# A nanobody against a polar surface of isoprenyl transferase

This site on isoprenyl transferase posed a problem of polar recognition. Its helices and loops offered only a few hydrophobic side chains among many hydroxyls, charges and exposed backbone groups. Water satisfies such groups well, so a binder that covers them has to compensate for the water it displaces.

Target sequence: MLKVPRHIAVIMDGNGRWAKKRLLPRVVGHREGVKRLKEIVRACGELGISYLTLFTFSSENWDRPKEEVSELMKMLERGLRDEIEELDENNVRFEAIGRLDELPDEVQEGLNSMREKLKKNTGLILVLALNYGGRQEIVDMAVKAARLVQRGETSIESINDSTFSSFQYLPDLPEPDLLIRTGNEKRISNFLLWQLAYTELYFTDKLWPEFTRGELEKAIADYSKRERRFGRIKD

Starting nanobody: QVQLQESGGGLVQAGGSLRLSCAASGSPISRYLVTWYRQAPGKQREWVATMTARGTPNYASSVEGRFTLSRDNAKNTVYLQMNSLKPEDTAVYYCNLIRGDDAYWGQGTQVTVSS

Folding the sequences together gives this model.
């Protein structure tokens, strides 16, 4: 019997290392990572988790080799097109965060199509962070607020940590309860810098393709055993 | 298109109460940062209170403890309950909705507090 988090955020690391250990091209590792992602999305829905946010493409990933970036964008576009029906059947809603307007046009069209098709669903809300950086989001929040003050549409006096949070890319999204990072790195890598302030952190040495439903359940079980006082939810 | 309408203003004696309403149409009010401002004749517009999309109220120090924000999602309305009113609270009260770069204003509702 598990007490499930409402919102899980995930940094999916280790696809390249998984392939390298097996003497396979990096693209095979990315394909296996997509298979794992689909399993975890389904598992989250079945386990009653309300929100799943996936660090899918950071703003810093543009610095990777062009061939790899191109392959990732193609996989993303194809996934957005091919997975709509299954997500719809599983009552999944869809959102994306990041500087989405800088993505290739076909990816932007796929994001809009998936969001629109799935918008009436009431189950798990899947959030993809694409061209996303936490510092970037905070700067974009500050620019939005500053422009509104400059135009006389809001006031400096009304801005505080509560009201400033309303300028996030997706202000309706509750803060994550649990962050999972695979791939044996113990850092947040510019993911959700504002939102993670009170989030329970779970780091595993499993590479993303190895992060099965069983591993997800272990992370949730660990979360469930932690004392609520450390979480500060009701202080 | 988002439209909003303030109501509930009027004349009240000092110490009395009024409840202002900010009703929205065209979009759920819960998606917005909802702010009340007020402006007395010859003065600059003053921030009064803000309800975040998540439902968290915030108050200016001049009204804290006397004014209370609440939200009714079924009626798509944010309320400002104003208690212990003072002559200094006399102003036109405006509702403002913000999401992203977009801002919407109502026409205002007059509140007059007599001694």
């Amino acid at each position: 019997m598990l007490k499930v988090p409402r919102h899980i955020a995930v940094i999916m690391d280790g696809n390249g290392r998984w392939a390298k250990k097996r003497l396979l091209p990096r693209v095979v590792g990315h394909r296996e990572g997509v298979k794992r992602l689909k399993e975890i999305v389904r598992a989250c829905g079945e386990l009653g988790i309300s929100y799943l946010t996936l660090f899918t493409f950071s703003s810093e990933n543009w610095d990777r080799p062009k061939e790899e970036v191109s392959e990732l964008m193609k996989m993303l576009e194809r996934g957005l097109r091919d997975e709509i029906e299954e997500l719809d059947e599983n009552n999944v809603r869809f959102e994306a965060i990041g500087r989405l307007d800088e993505l290739p046009d076909e990816v932007q069209e796929g994001l809009n199509s998936m969001r629109e098709k799935l918008k009436k669903n009431t189950g798990l809300i899947l959030v993809l962070a694409l061209n996303y950086g936490g510092r970037q989001e905070i700067v974009d929040m500050a620019v939005k607020a500053a422009r509104l003050v400059q135009r006389g549409e809001t006031s400096i006096e009304s801005i505080n940590d509560s009201t400033f949070s309303s300028f996030q890319y997706l202000p309706d999204l509750p803060e994550p309860d649990l962050l999972i990072r695979t791939g044996n790195e113990k850092r947040i890598s510019n993911f959700l810098l504002w939102q993670l302030a009170y989030t329970e952190l779970y780091f595993t040495d499993k590479l993303w393709p190895e992060f099965t439903r069983g591993e997800l359940e272990k992370a949730i079980a660990d979360y469930s055993k932690r004392e609520r006082r450390f979480g500060r939810i009701k202080d | 298109q988002v439209q909003l309408q303030e109501s509930g203003g009027g004349l009240v004696q000092a110490g009395g109460s009024l409840r202002l309403s900010c009703a929205a149409s065209g979009s759920p009010i819960s998606r917005y940062l909802v702010t009340w401002y007020r402006q007395a004749p010859g003065k600059q517009r003053e921030w009064v209170a803000t309800m975040t999309a998540r439902g968290t109220p915030n108050y200016a120090s001049s009204v804290e403890g006397r004014f209370t924000l609440s939200r009714d999602n079924a009626k798509n309305t944010v309320y400002l309950q104003m208690n212990s009113l003072k002559p200094e609270d006399t102003a036109v009260y405006y509702c403002n909705l913000i999401r992203g770069d977009d801002a919407y204003w109502g026409q205002g509702t007059q509140v007059t507090v007599s001694s």

Nothing here was measured: the structures were predicted, and every binding outcome was inferred from them. Numbering runs sequentially along each chain, without an antibody scheme; residues cited from K144 upward belong to the target, and the rest to the binder.

In the starting model, the binder's CDR2 lay along the target from N160 to P174, and CDR3 reached L148, R151, E153, T154 and D172. Framework residues Y37, W47 and W105 met the stretch from E153 to S158. Each mutant was made from, and compared with, the best design so far, called the incumbent.

## The CDR3 loop

The first replacement was G100Q, at a glycine that only grazed target L148 and F167. The variant was predicted to gain affinity and became the incumbent. Q100 hydrogen-bonded to K144 and to the backbone of Q168 and Y169, so its amide probably helped by reaching polar groups that glycine could not.

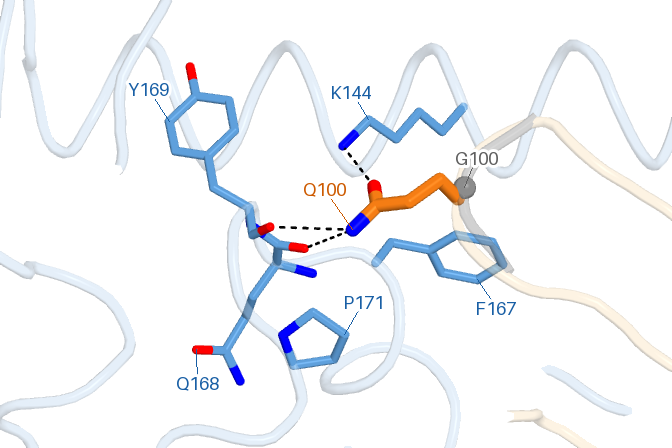
G100Q near target K144, Q168 and Y169, with the old residue gray, the new one orange and the target's residues blue. Here and below, any dashes link polar atoms that lie close in one sampled model; the discussion ignores those that don't recur across predictions.

D101N removed the charge from an aspartate whose backbone hydrogen-bonded to target R151. The binder bearing it was modelled to stick about as well as the incumbent, which stayed. N101 kept the backbone bond, suggesting that the short carboxylate had contributed little.

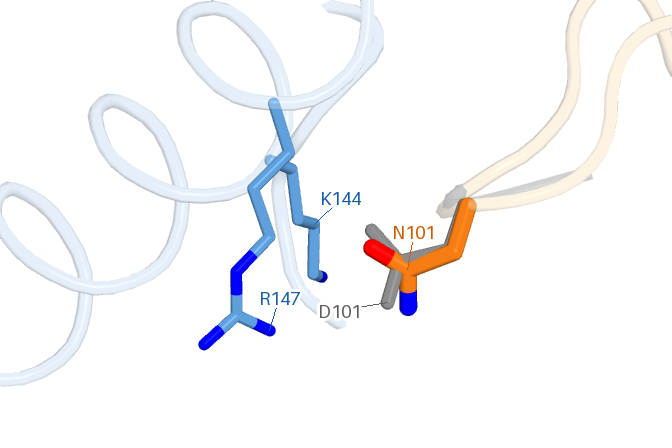
D101N beside target K144 and R147.

## CDR1 and CDR2 around target T163

N58V replaced a CDR2 asparagine that hydrogen-bonded to target N160 and S162. Applied to the incumbent, it disfavored predicted binding. Valine made only glancing contact with N160, S162 and T163, and the likely cost was the loss of bonds that a hydrocarbon side chain cannot form.

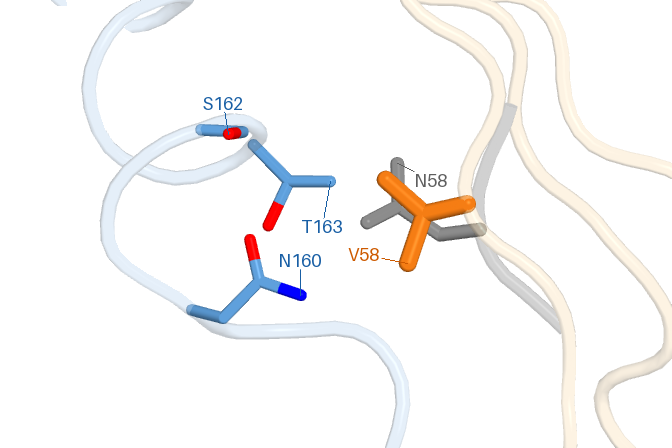
N58V with target N160, S162 and T163.

In CDR1, L33E put an acid in place of a leucine resting against target T163. The variant was expected to bind far less tightly than the incumbent. No reliable bound arrangement emerged, leaving its contacts unknown, though burying a charge where leucine had sat was a plausible penalty.

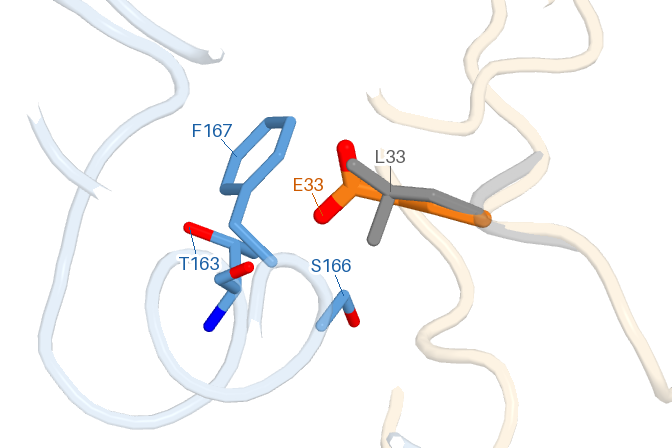
L33E laid onto the incumbent's pose, with target T163, S166 and F167.

T52P changed a CDR2 threonine that lay against target S162 and T163. This variant was predicted to lose affinity. Proline kept both contacts, and binder R31 even gained a salt bridge with target D172, so the contacts did not explain the result. The missing hydroxyl or proline's constrained backbone may have mattered.

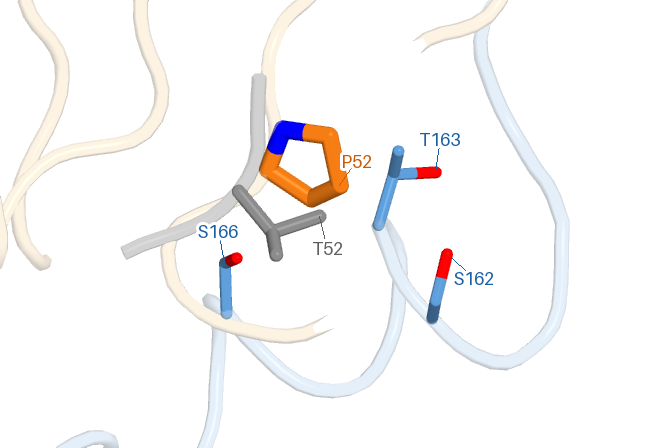
T52P next to target S162, T163 and S166.

## CDR3 and the target's basic helix

D101E lengthened the CDR3 aspartate, which held target R151 through a backbone hydrogen bond. The binder bearing it was computed to stick better than the incumbent, and the replacement was carried forward with G100Q. E101 retained that bond, leaned on K144 and formed salt bridges with R147 and R151. The extra methylene apparently brought the charge within reach of these arginines, which would also explain why neutralizing the shorter aspartate had made little difference.

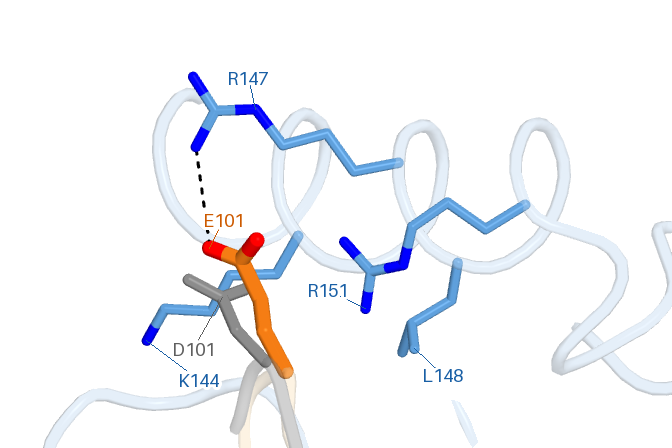
D101E alongside target K144, R147, L148 and R151.

## CDR2 along target S162 to D172

T56S removed a methyl group from a CDR2 threonine that just brushed target S162. Applied to the incumbent, it was predicted to disfavor binding. Serine touched S162 just as lightly, and binder R54 gained contact with target P174, so the contacts offered no clear reason for the decline.

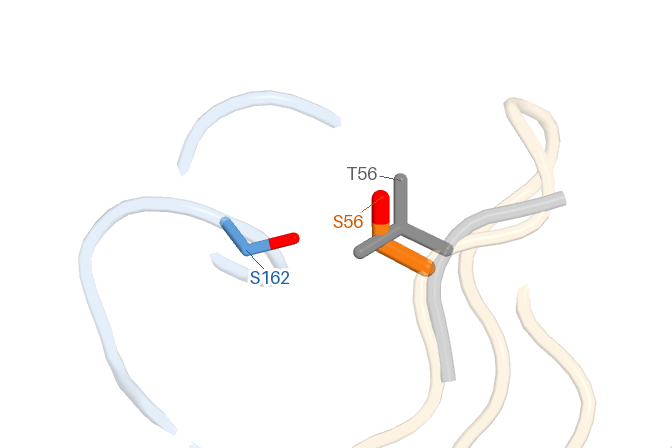
T56S near target S162.

A53N introduced an amide at a CDR2 alanine in marginal contact with target D172. The variant was expected to bind more tightly than the incumbent and took its place. N53 hydrogen-bonded to S166, D172 and the backbone of P171. As at position 100, the gain probably came from extending a small residue toward nearby polar partners.

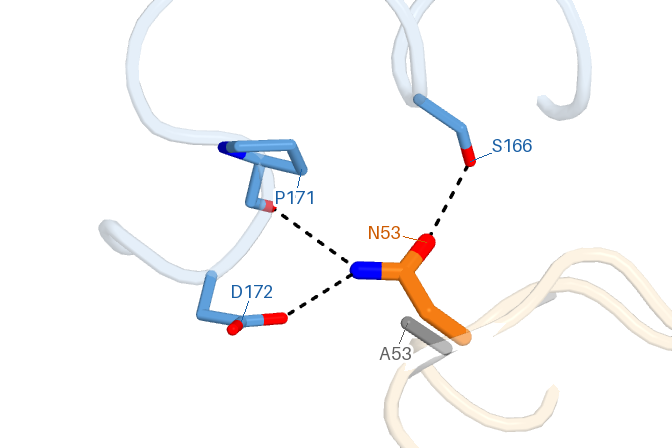
A53N with target S166, P171 and D172.

T50V exchanged a hydroxyl for a methyl on a CDR2 threonine seated against target T163. The prediction was a loss of affinity. Valine still sat against T163, but binder N53 lost its hydrogen bond to target S166. Since valine and threonine are nearly the same shape, the hydroxyl may have helped position the loop.

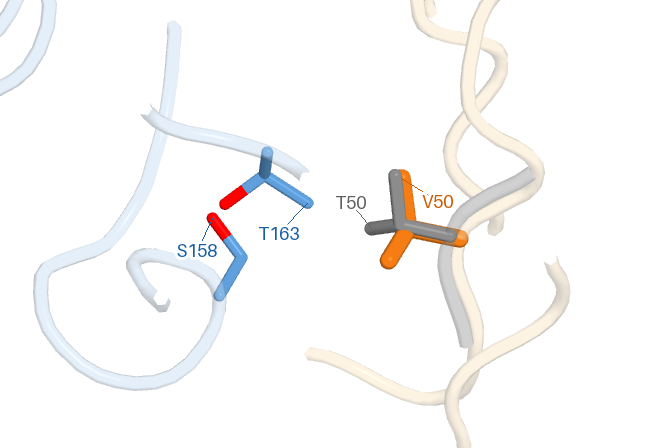
T50V beside target S158 and T163.

## The target loops at E153 and N160

N96S shortened a CDR3 asparagine that hydrogen-bonded to the backbone of target E153. The binder bearing it was modelled to stick less well than the incumbent. Serine found no lasting target contact, while the N53 bond to S166 and the packing of binder I98 against L148 both disappeared. It was probably too short to maintain an anchor that also steadied other contacts.

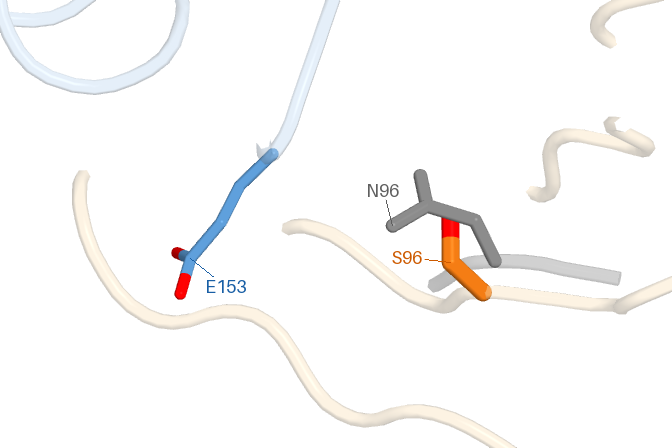
N96S near target E153.

N58Y put an aromatic ring at the CDR2 asparagine bonded to target N160 and S162. On the incumbent, it disfavored computed binding. Tyrosine lay against both residues and bonded to S162, but the hydrogen bond to N160 was gone, as was that between N53 and S166. Taken with N58V, this suggested that packing could not substitute for the compact amide.

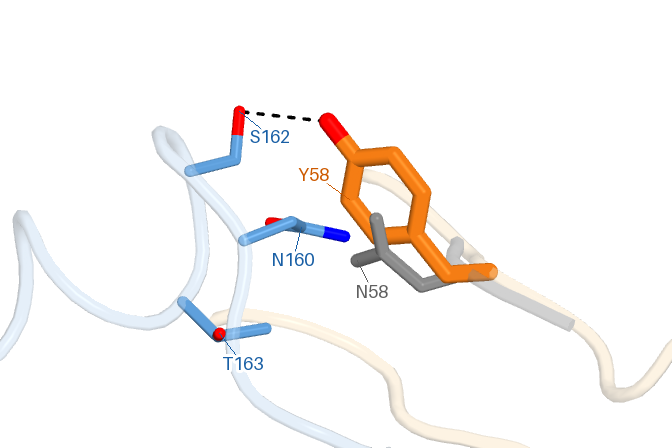
N58Y with target N160, S162 and T163.

A103N enlarged a CDR3 alanine nestled against target E153. The variant was expected to bind much less tightly than the incumbent. It could not be placed on the target with confidence, so any explanation was tentative; the amide may have been too large for the space beside E153.

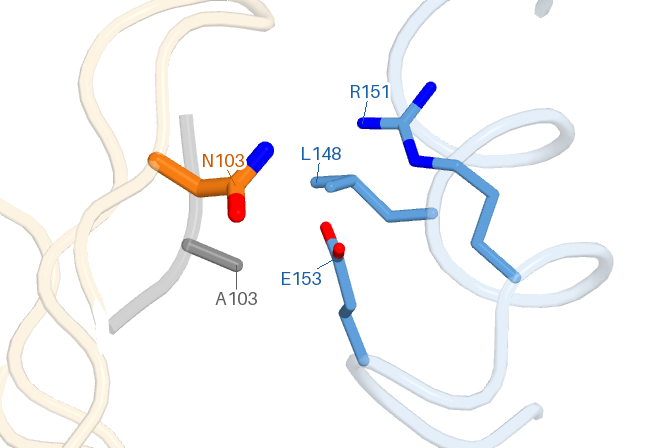
A103N laid onto the incumbent's pose, with target L148, R151 and E153.

## CDR2 and CDR3 from target S162 to L173

T52G stripped away the CDR2 side chain that rested on target S162 and T163. The variant was predicted to lose affinity. Glycine only skimmed S162 and S166, while binder R54 lost its bond to the P171 backbone and N58 its bond to S162. Reduced packing and a looser loop were likely causes.

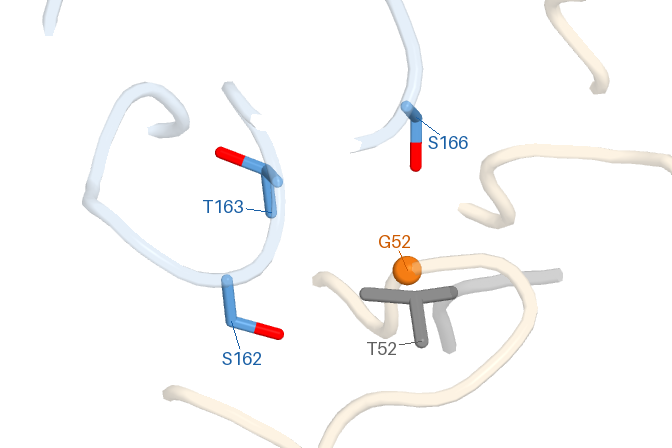
T52G next to target S162, T163 and S166.

Q100R replaced the CDR3 glutamine, which in this incumbent lay against target K144 and hydrogen-bonded to it and to the Q168 backbone. The binder bearing arginine was modelled to stick far worse. R100 bonded only to the Y169 backbone, and binder E101 lost its salt bridge with R151. A positive charge beside the basic helix probably met repulsion and disturbed the neighboring glutamate.

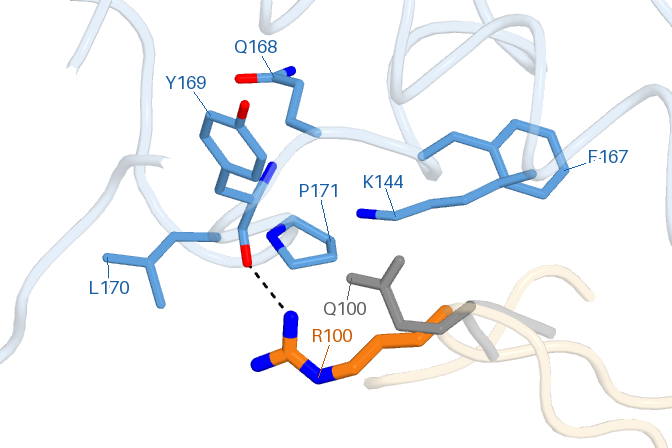
Q100R among target K144, F167, Q168 and Y169.

T52W placed an indole where the CDR2 threonine met target S162 and T163. Applied to the incumbent, it strongly disfavored predicted binding. Tryptophan spread across S162, S165, S166 and P171, but binder L33 lost contact with F167, and N53 lost its bonds to S166 and the P171 backbone. The ring seemed to win its contacts by displacing those of its neighbors.

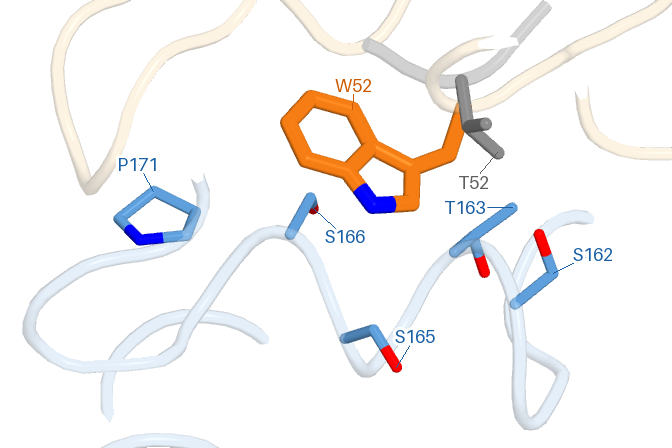
T52W with target S162, T163, S165, S166 and P171.

R54K exchanged a CDR2 arginine that hydrogen-bonded to the backbone of target P171 and L173. The variant was expected to bind about as well as the incumbent and was not adopted. Lysine kept only the L173 bond, suggesting that this position's bond to P171 was dispensable.

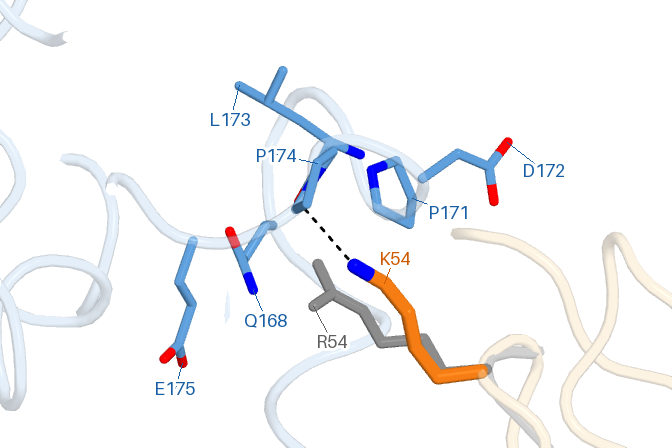
R54K beside target P171, D172, L173 and P174.

Q100F put a phenyl ring in place of the glutamine that engaged target K144 and the Q168 backbone. The variant was computed to lose affinity. Phenylalanine settled against P171 but made none of the amide's hydrogen bonds. Its penalty was smaller than arginine's, perhaps because it brought no positive charge toward K144.

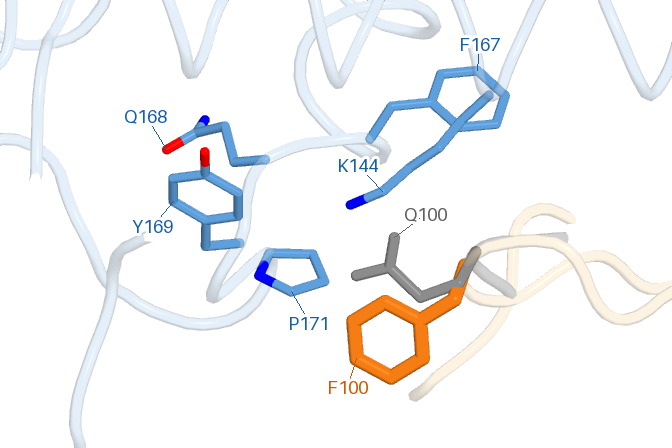
Q100F near target K144, Q168, Y169 and P171.

## The whole interface

The best design carried G100Q, D101E and A53N. It was predicted to bind far better than the starting nanobody, and its interface was modelled with confidence.

Final sequence: QVQLQESGGGLVQAGGSLRLSCAASGSPISRYLVTWYRQAPGKQREWVATMTNRGTPNYASSVEGRFTLSRDNAKNTVYLQMNSLKPEDTAVYYCNLIRQEDAYWGQGTQVTVSS

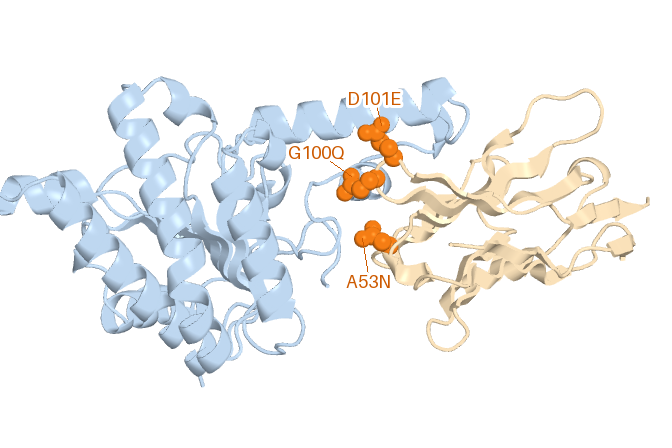
The final complex, with the target pale blue, the binder pale orange and the side chains from A53N, G100Q and D101E as orange spheres.

The predictions favored polar side chains matched to their partners in length and charge. In CDR3, that meant a neutral glutamine at 100 for target K144 and the nearby backbone, a glutamate at 101 long enough to reach R147 and R151, and asparagine at 96 for the E153 backbone. In CDR2, they favored asparagine at 53 for S166, P171 and D172, and at 58 for N160 and S162. Threonine outperformed every alternative tried at 50, 52 and 56, whereas 54 accepted either arginine or lysine.

Nonpolar packing came from binder L33 against target T163, S166 and F167, from I98 against L148, T154 and F167, and from the small A103 against E153. Binder R99 paired with D172, and framework Y37, R45, W47 and W105 held the target between G152 and S158. Those framework residues, I98 and R99 were never varied, so the case for keeping them rested on modelled contacts alone.

The changes most to avoid, by these predictions, were an acid at 33, arginine at 100, a bulky ring at 52 and the larger asparagine at 103. Trading a hydrogen-bonding amide for a hydrophobic or aromatic side chain was also disfavored at both 58 and 100. The predicted gains all came from modestly longer side chains that reached new polar partners on the target.